# Side-chain swaps in a nanobody against a DUF2513 protein

How does a binder cover exposed leucines while also satisfying the charged and polar groups around them? That is the problem posed by this largely helical site on a DUF2513 domain-containing protein from Flavobacteriales. Burying hydrocarbon is generally favorable, but a carboxylate that loses its water needs a new partner.

Target sequence: MENLNKKWDALIKKLEKQFDDEMTLKGILYLIGIQELNFESYRFSREEKLDVLHVATCKVLCSFGYYKFDSIDEDGWPHFTELKAVKNLTENQQGLLMQEAILKYLA

Starting nanobody: EVQLLESGGGLVQPGGSLRLSCAASGFTFRDSLMSWVRQAPGKGPEWVSGIFGRTGAKYYARSVEGRFTISRDNSKNTLYLQMNSLRAEDTAVYYCAKTSNWLFPNSVSAVEHRGQGTLVTVSS

Structure prediction before any mutation:
Amino acid sequence: MENLNKKWDALIKKLEKQFDDEMTLKGILYLIGIQELNFESYRFSREEKLDVLHVATCKVLCSFGYYKFDSIDEDGWPHFTELKAVKNLTENQQGLLMQEAILKYLA
Amino acid sequence: EVQLLESGGGLVQPGGSLRLSCAASGFTFRDSLMSWVRQAPGKGPEWVSGIFGRTGAKYYARSVEGRFTISRDNSKNTLYLQMNSLRAEDTAVYYCAKTSNWLFPNSVSAVEHRGQGTLVTVSS
Repeated sequence: MENLNKKWDALIKKLEKQFDDEMTLKGILYLIGIQELNFESYRFSREEKLDVLHVATCKVLCSFGYYKFDSIDEDGWPHFTELKAVKNLTENQQGLLMQEAILKYLA
Repeated sequence: EVQLLESGGGLVQPGGSLRLSCAASGFTFRDSLMSWVRQAPGKGPEWVSGIFGRTGAKYYARSVEGRFTISRDNSKNTLYLQMNSLRAEDTAVYYCAKTSNWLFPNSVSAVEHRGQGTLVTVSS
């Protein structure tokens, strides 16, 4: 879509004003992951933050057919089943997919 | 202080199987994204497989999918790679690695720590 860049830039500017800080794709995914986990505390180890990002990635890609929600384990972490492989896309294509998925998720 | 010690390599015939182990210490293993990376003689490193800490999601390179299985035992701080239907092109030094490539773990560029490796030779 030729207006993806415009929508993405607008989202970034909105979020940067809201948080008074630089906002990246990784940062937005982290916020989405925090919301999806809905834990009482946001104190994750450096390593656990990778799982938070992965949860967000899976969640926003569900409506695009790449993942399906499975279950929540005993510790409260959601699990997803991969339905089709993203690894067939180039890094640029993966980035554009993530932007589109995030925009749809937050719409 | 991060320590990763691979074991289980050896000489095996084509079509054979091996199970690699990696004893981990010096970090919170349960939280960590762990990977197997291999390096064949004269070639660059190749990401083989990865497994997330909390979610347990598993990913495989196309070259090994269906033949290799990654797993972990958090009670023993141990990472495993079950390798079946081995081929000559699987010959390499296999490294256990703590990695950070959270967006589709499929790259060696995010290796934070790795062990000394264990040699797997597939030859008749």

All structures and binding outcomes here are predictions, untested by experiment. Numbering is sequential along each chain and follows no antibody scheme. Target residues are marked as such, and all others belong to the nanobody, whose binding loops are CDR1, CDR2 and CDR3. Each mutant is made from, and compared with, the parent, meaning the best design so far.

## F52Q

What happens when glutamine replaces Phe52 in CDR2?

Result: The swap is predicted to be strongly deleterious and is dropped. Phe52 rests against target Leu50, Asp51 and His54, whereas the mutant cannot be placed reliably on the target. A flexible, polar amide is probably a poor substitute for the broad face of the ring.

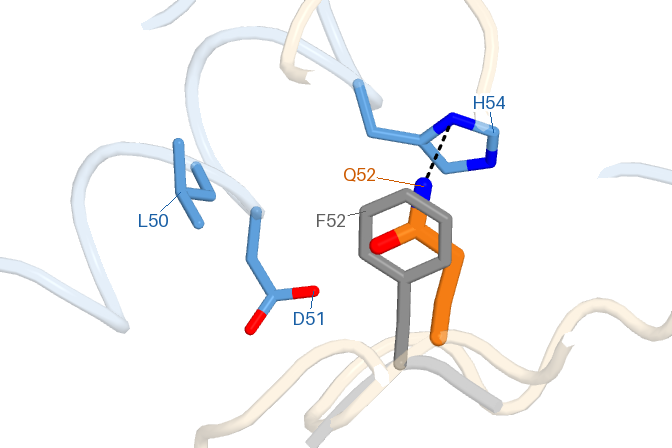
F52Q is shown with the old side chain in gray, the new one in orange, and target Leu50, Asp51 and His54 in blue. Throughout, dashed lines are the polar contacts of just the one model drawn; a bond that most other predictions lack is treated as absent in the text.

## G53S

How does serine compare with glycine at position 53 of CDR2?

Result: Computed binding goes down sharply, so glycine stays. Gly53 only grazes target Asp51, yet with serine no dependable binding pose emerges. There may be no room for a side chain, or the loop may need a backbone shape that glycine adopts most easily.

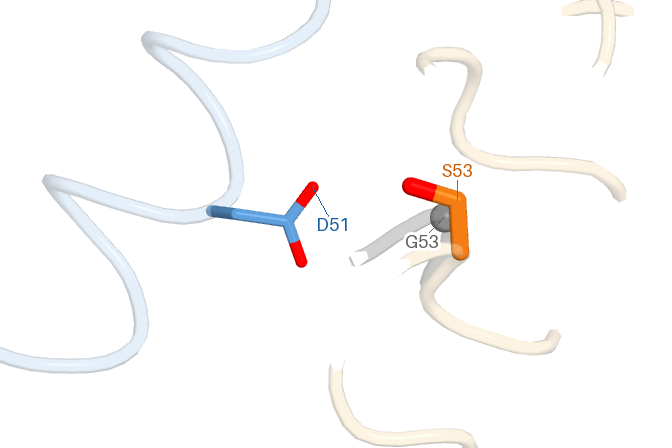
G53S is overlaid on the parent's pose beside target Asp51.

## D31R+Y59V

What comes of arginine at position 31 in CDR1 together with valine at 59 in CDR2?

Result: The pair comes out far behind in the prediction and is discarded. In the parent, Asp31 hydrogen-bonds to target Ser45 near the like charge of target Glu48, and Tyr59 hydrogen-bonds to target His54 and Tyr67. Arginine could in principle relieve the repulsion, while valine lacks tyrosine's hydroxyl. The mutant's placement is uncertain, however, and neither swap can be blamed alone.

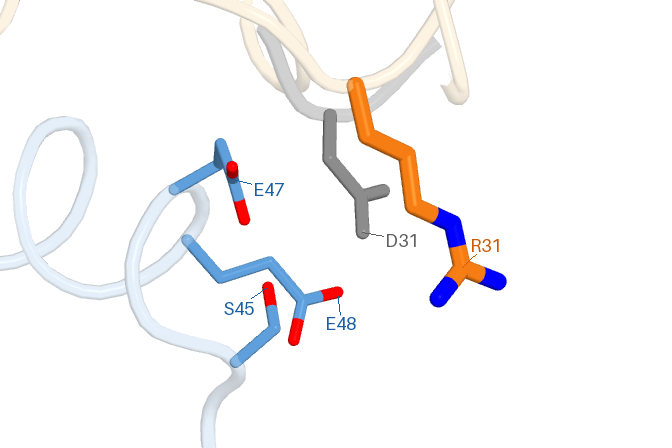
D31R appears with target Ser45, Glu47 and Glu48.

## G56R+F104Y

What if Gly56 in CDR2 becomes arginine and Phe104 in CDR3 becomes tyrosine?

Result: This mutant is predicted to be beneficial and becomes the parent. Gly56 has no steady partner, but Arg56 forms a salt bridge with target Asp73. The ring at 104 keeps target Val86 and Gln94 as neighbors and trades target Thr57, Leu61 and Met98 for target Lys87, perhaps because its hydroxyl prefers more polar surroundings. Thr55 also gains a hydrogen bond to target His54. Either swap, or both, could supply the gain.

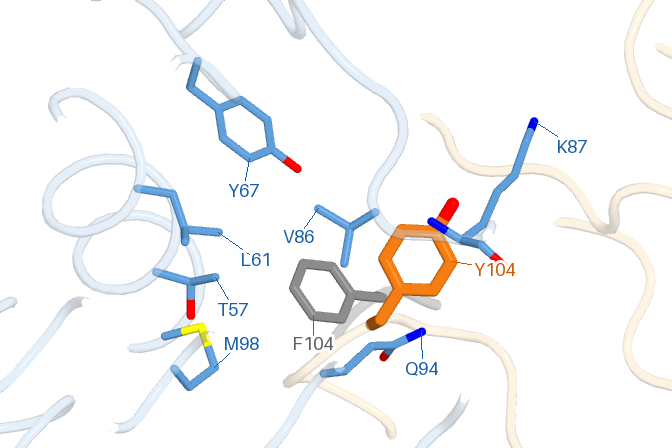
F104Y is drawn among target Thr57, Leu61, Tyr67, Val86, Lys87, Gln94 and Met98.

## N101H

What does histidine do in place of Asn101 in CDR3?

Result: The swap is predicted to be neutral and is not kept. Neither side chain holds a steady contact with the target. Neighboring Trp102 exchanges target Leu50 for target Leu25, plausibly an even trade of hydrophobic surface.

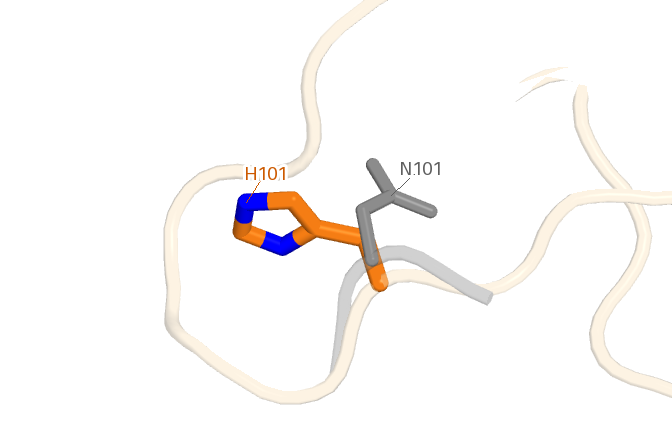
N101H is shown with no target residue close enough to draw.

## G53H+R54L

How does CDR2 respond to histidine at 53 and leucine at 54?

Result: The combination is computed to be highly unfavorable, and the parent stands. Arg54 forms salt bridges with target Glu48 and Asp75 and lies against target Trp77, but the mutant finds no convincing pose. Leucine cannot pair with the acids, and histidine may crowd target Asp51. Given G53S, losing glycine could be enough.

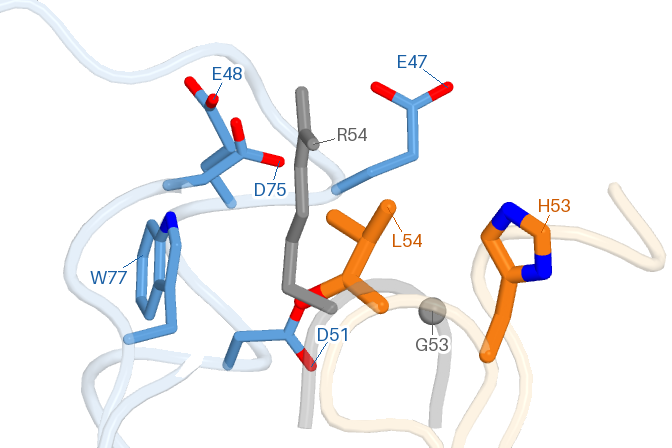
G53H+R54L appears with target Glu47, Glu48, Asp51, Asp75 and Trp77.

## K58I

What follows when Lys58 in CDR2 becomes isoleucine?

Result: Computed binding stays about level, and lysine is retained. Neither residue engages the target steadily, which may be why removing the charge matters little. Thr55 loses its hydrogen bond to target His54 at no evident cost.

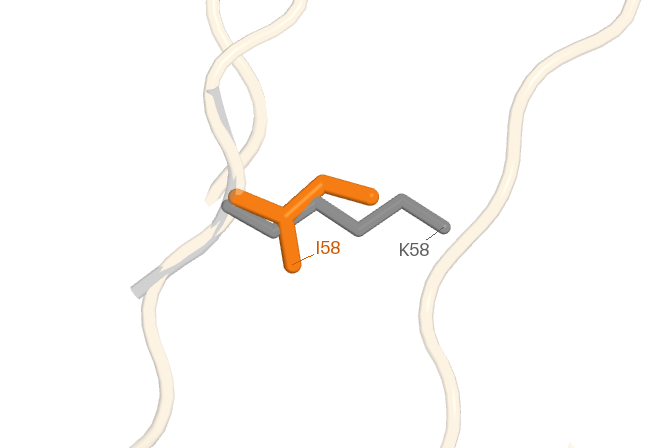
K58I is shown with no target residue in drawing range.

## T99I+N101H+N106D

How does CDR3 fare with isoleucine at 99, histidine at 101 and aspartate at 106?

Result: These swaps are predicted to diminish binding greatly, leaving the parent in place. Position 99 brushes target Leu50 before and after, and His101 now does too. Position 106 loses its faint contact with target Gln94, and Leu103 leaves target Met98. That lost hydrophobic contact may contribute, but such modest changes hardly explain the size of the drop.

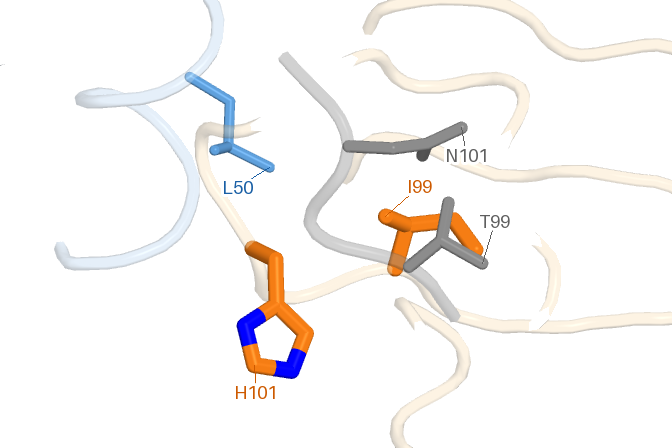
T99I and N101H are drawn near target Leu50.

## T99I+P105F+N106D

What if the same swaps at 99 and 106 come with phenylalanine in place of Pro105?

Result: The mutant comes out ahead in the prediction, and all three swaps carry forward. Ile99 still only skims target Leu50, Asp106 lightly meets target Lys87 instead of Gln94, and Phe105, like proline, has no steady partner.

The larger changes lie elsewhere. Trp102 gains a hydrogen bond to target Thr57, and Tyr104 settles against target Glu91, hydrogen-bonding to its backbone. Meanwhile Phe52 leaves target Leu50, and the salt bridges from Arg54 to target Asp75 and from Glu65 to target Lys87 disappear. Removing proline's backbone constraint may let CDR3 seat its aromatic residues better.

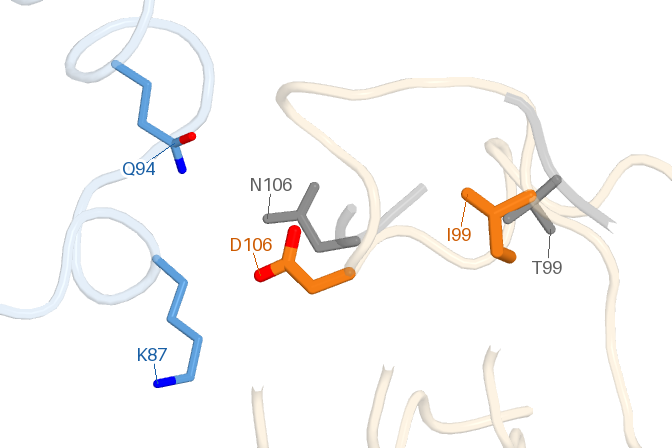
T99I and N106D appear with target Lys87 and Gln94.

## I99T+Y104F+D106N

What happens when positions 99, 104 and 106 revert to their starting residues while Phe105 remains?

Result: Computed binding goes down steeply, so the reversions are rejected. Phe104 still lies against target Glu91 and Gln94, but without the hydroxyl, the hydrogen bond to the target backbone is gone. The light contacts at 99 and 106 are unchanged. The missing bond is a plausible cause, though the swaps are not separated, and Phe105 evidently cannot sustain the gain alone.

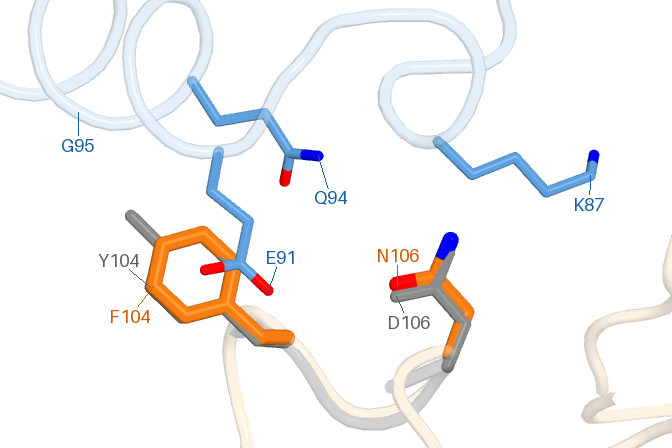
Y104F and D106N are shown with target Lys87, Glu91, Gln94 and Gly95.

## N101H with Ile99, Phe105 and Asp106

How does histidine at 101 behave in the present CDR3?

Result: Here it is predicted to boost binding, and the mutant becomes the parent. Asparagine and histidine both merely graze target Leu50, so the contacts do not explain the gain. This design differs from the T99I+N101H+N106D mutant only by P105F, which shows that position 105 matters in this setting, possibly through loop shape.

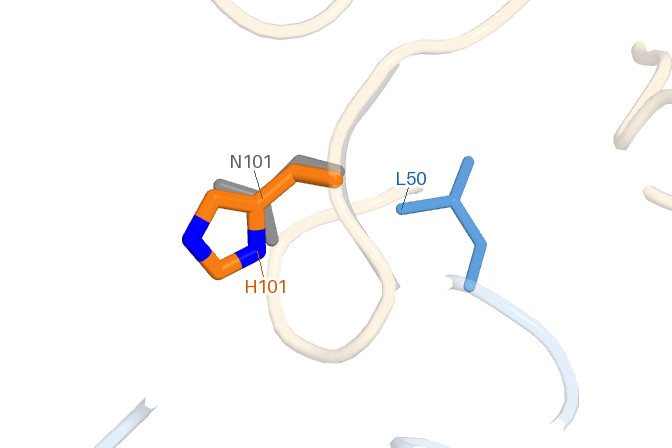
N101H is drawn beside target Leu50.

## G53I+R56A

What is the effect of isoleucine at 53 with alanine at 56 in CDR2?

Result: The pair is predicted to be severely deleterious and is set aside. No reliable complex is obtained. Alanine cannot reproduce the salt bridge from Arg56 to target Asp73, and isoleucine adds branched bulk where glycine approaches target Asp51. The outcome fits the earlier swaps at 53, although both changes may contribute.

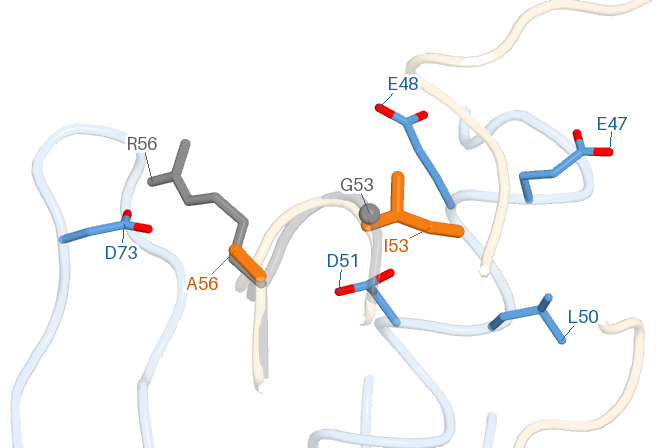
G53I+R56A appears with target Glu47, Glu48, Leu50, Asp51 and Asp73.

## F52G+S100V

What if Phe52 in CDR2 becomes glycine and Ser100 in CDR3 becomes valine?

Result: This mutant comes out far behind in the prediction and is not adopted. The ring's packing against target Asp51 and His54 shrinks to a slight touch on the aspartate. Val100 only brushes target Leu50, as serine does, along with target Arg46.

Trp47, Trp102 and Tyr104 also lose their respective contacts with target Lys87, Thr57 and Gln94. New packing of Thr55 against target His54 and a restored bridge from Glu65 to target Lys87 do not compensate. As with F52Q, the missing ring is a likely cause.

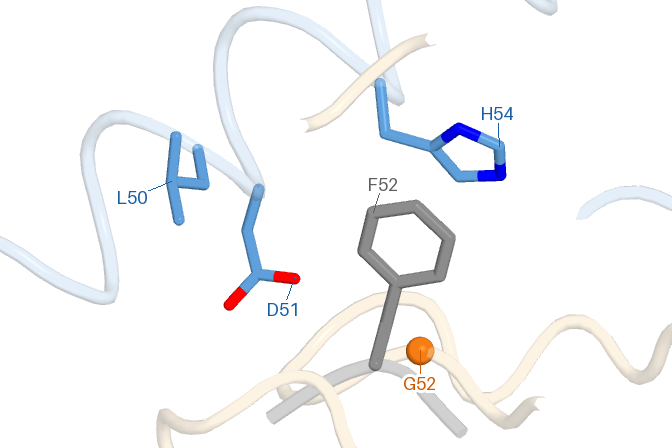
F52G is shown with target Leu50, Asp51 and His54.

## D31K+F52M+H101G

How does the design fare with a swap in each loop: lysine at 31, methionine at 52 and glycine at 101?

Result: The set is computed to be very unfavorable, and the parent is unchanged. The mutant has no trustworthy pose. It gives up the aspartate that bonds to target Ser45, the ring that covers target Asp51 and His54, and the histidine near target Leu50. Methionine may mimic a flat ring poorly, but the individual effects cannot be separated.

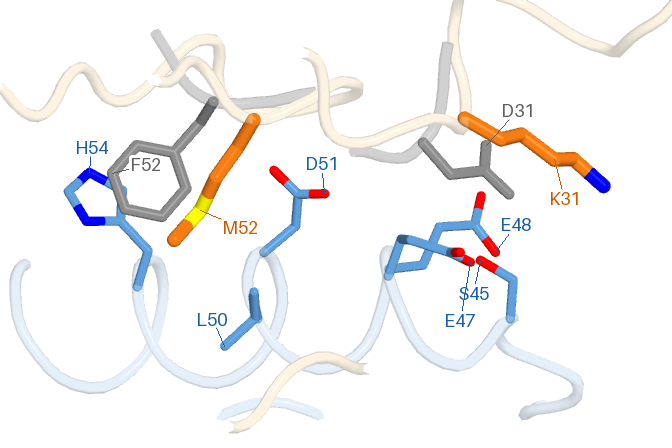
D31K and F52M are drawn with target Ser45, Glu47, Glu48, Leu50, Asp51 and His54.

## R54H

What does exchanging Arg54 in CDR2 for histidine do?

Result: The swap is predicted to be neutral, and arginine stays. His54 of the nanobody replaces the salt bridge to target Glu48 with a hydrogen bond, while preserving the backbone hydrogen bond to target Asp51 and the packing against target Asp51 and Trp77. Thr55 gains a hydrogen bond to target His54, Tyr59 stops resting against that residue, and Arg56 loses its bridge to target Asp73. A full positive charge at 54 therefore seems dispensable if polar bonding and packing remain.

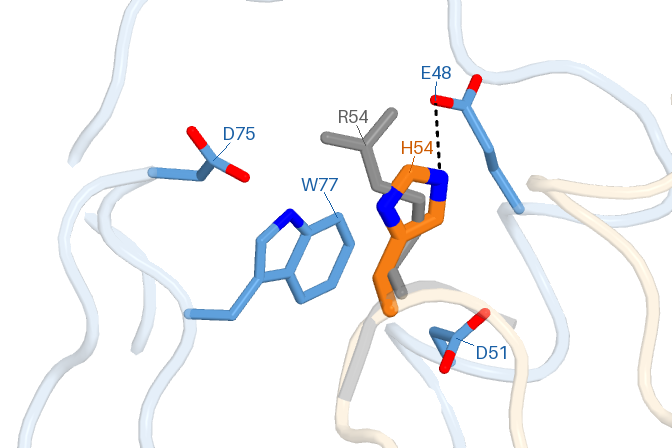
R54H appears with target Glu48, Asp51, Asp75 and Trp77.

## I99Q

How does glutamine compare with Ile99 in CDR3?

Result: Computed binding goes down, so isoleucine is kept. Both side chains only skim target Leu50, but framework Trp47 loses contact with target Lys87. The effect may be indirect, with isoleucine better supporting the shape of the loop.

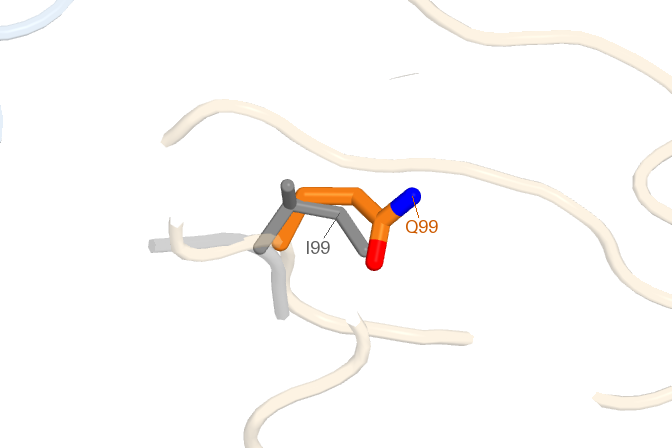
I99Q is shown without target residues, none being near enough to draw.

## G53H+R54W+E112D

What comes of histidine at 53 and tryptophan at 54 in CDR2, plus aspartate at 112 in CDR3?

Result: Together they are predicted to diminish binding drastically, and none is kept. The mutant cannot be positioned with confidence. Two large rings may crowd the region of target Glu48 and Asp51, and the shorter aspartate may struggle to keep Glu112's salt bridge to target Arg46. Again, replacing Gly53 could suffice.

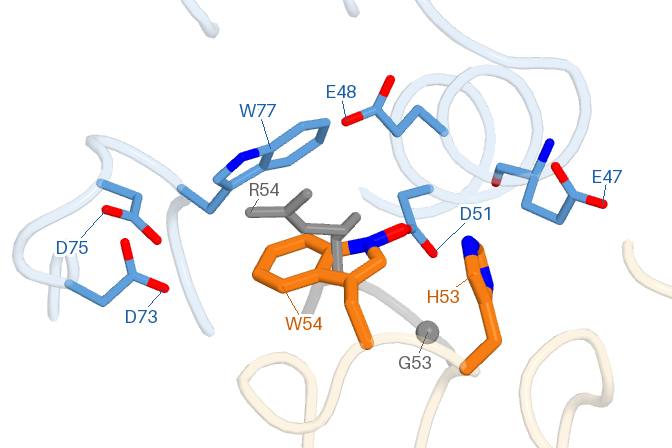
G53H and R54W are drawn with target Glu47, Glu48, Asp51, Asp73, Asp75 and Trp77.

## G56R+T99I+N101H+F104Y+P105F+N106D

The best design overall carries these six swaps. It comes out far ahead of the starting nanobody in the prediction, with a confidently modelled interface.

Final sequence: EVQLLESGGGLVQPGGSLRLSCAASGFTFRDSLMSWVRQAPGKGPEWVSGIFGRTRAKYYARSVEGRFTISRDNSKNTLYLQMNSLRAEDTAVYYCAKISHWLYFDSVSAVEHRGQGTLVTVSS

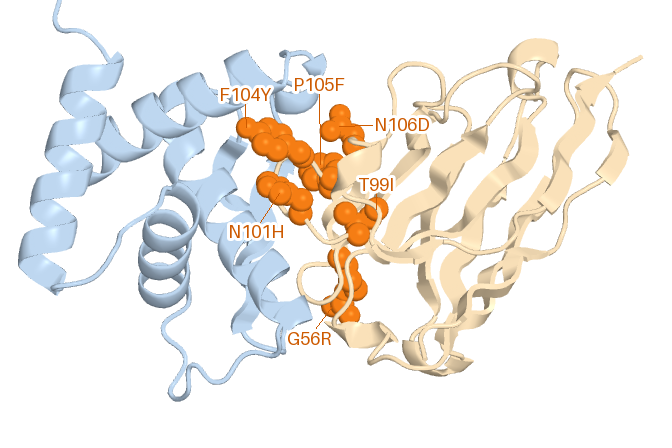
The final complex shows the target in pale blue and the nanobody in pale orange, with side chains that differ from the start as orange spheres.

## What does this target want from a binder?

In CDR2, the predictions favor an aromatic ring at 52 against target Asp51 and His54, glycine at 53, and a residue at 54, arginine or histidine, that bonds to target Glu48 while lying against target Trp77. Thr55 and Tyr59 supply hydrogen bonds, and Arg56 pairs with target Asp73, though its separate worth is untested.

In CDR3, they favor Trp102 over the target's Leu29, Leu50 and Leu53, and a tyrosine at 104 that reaches the backbone of target Glu91. Ile99, His101, Phe105 and Asp106 make little direct contact and are best treated as a set, since outcomes in this loop depend on context. Lys98 and Glu112 complement target Glu47 and Arg46, while in CDR1, Asp31 bonds to target Ser45 and Leu33 covers target Leu50.

The predictions argue against adding a side chain at 53, removing the ring at 52, or putting glutamine at 99. Mutants with a positive charge at 31 also fare poorly, though always alongside other swaps.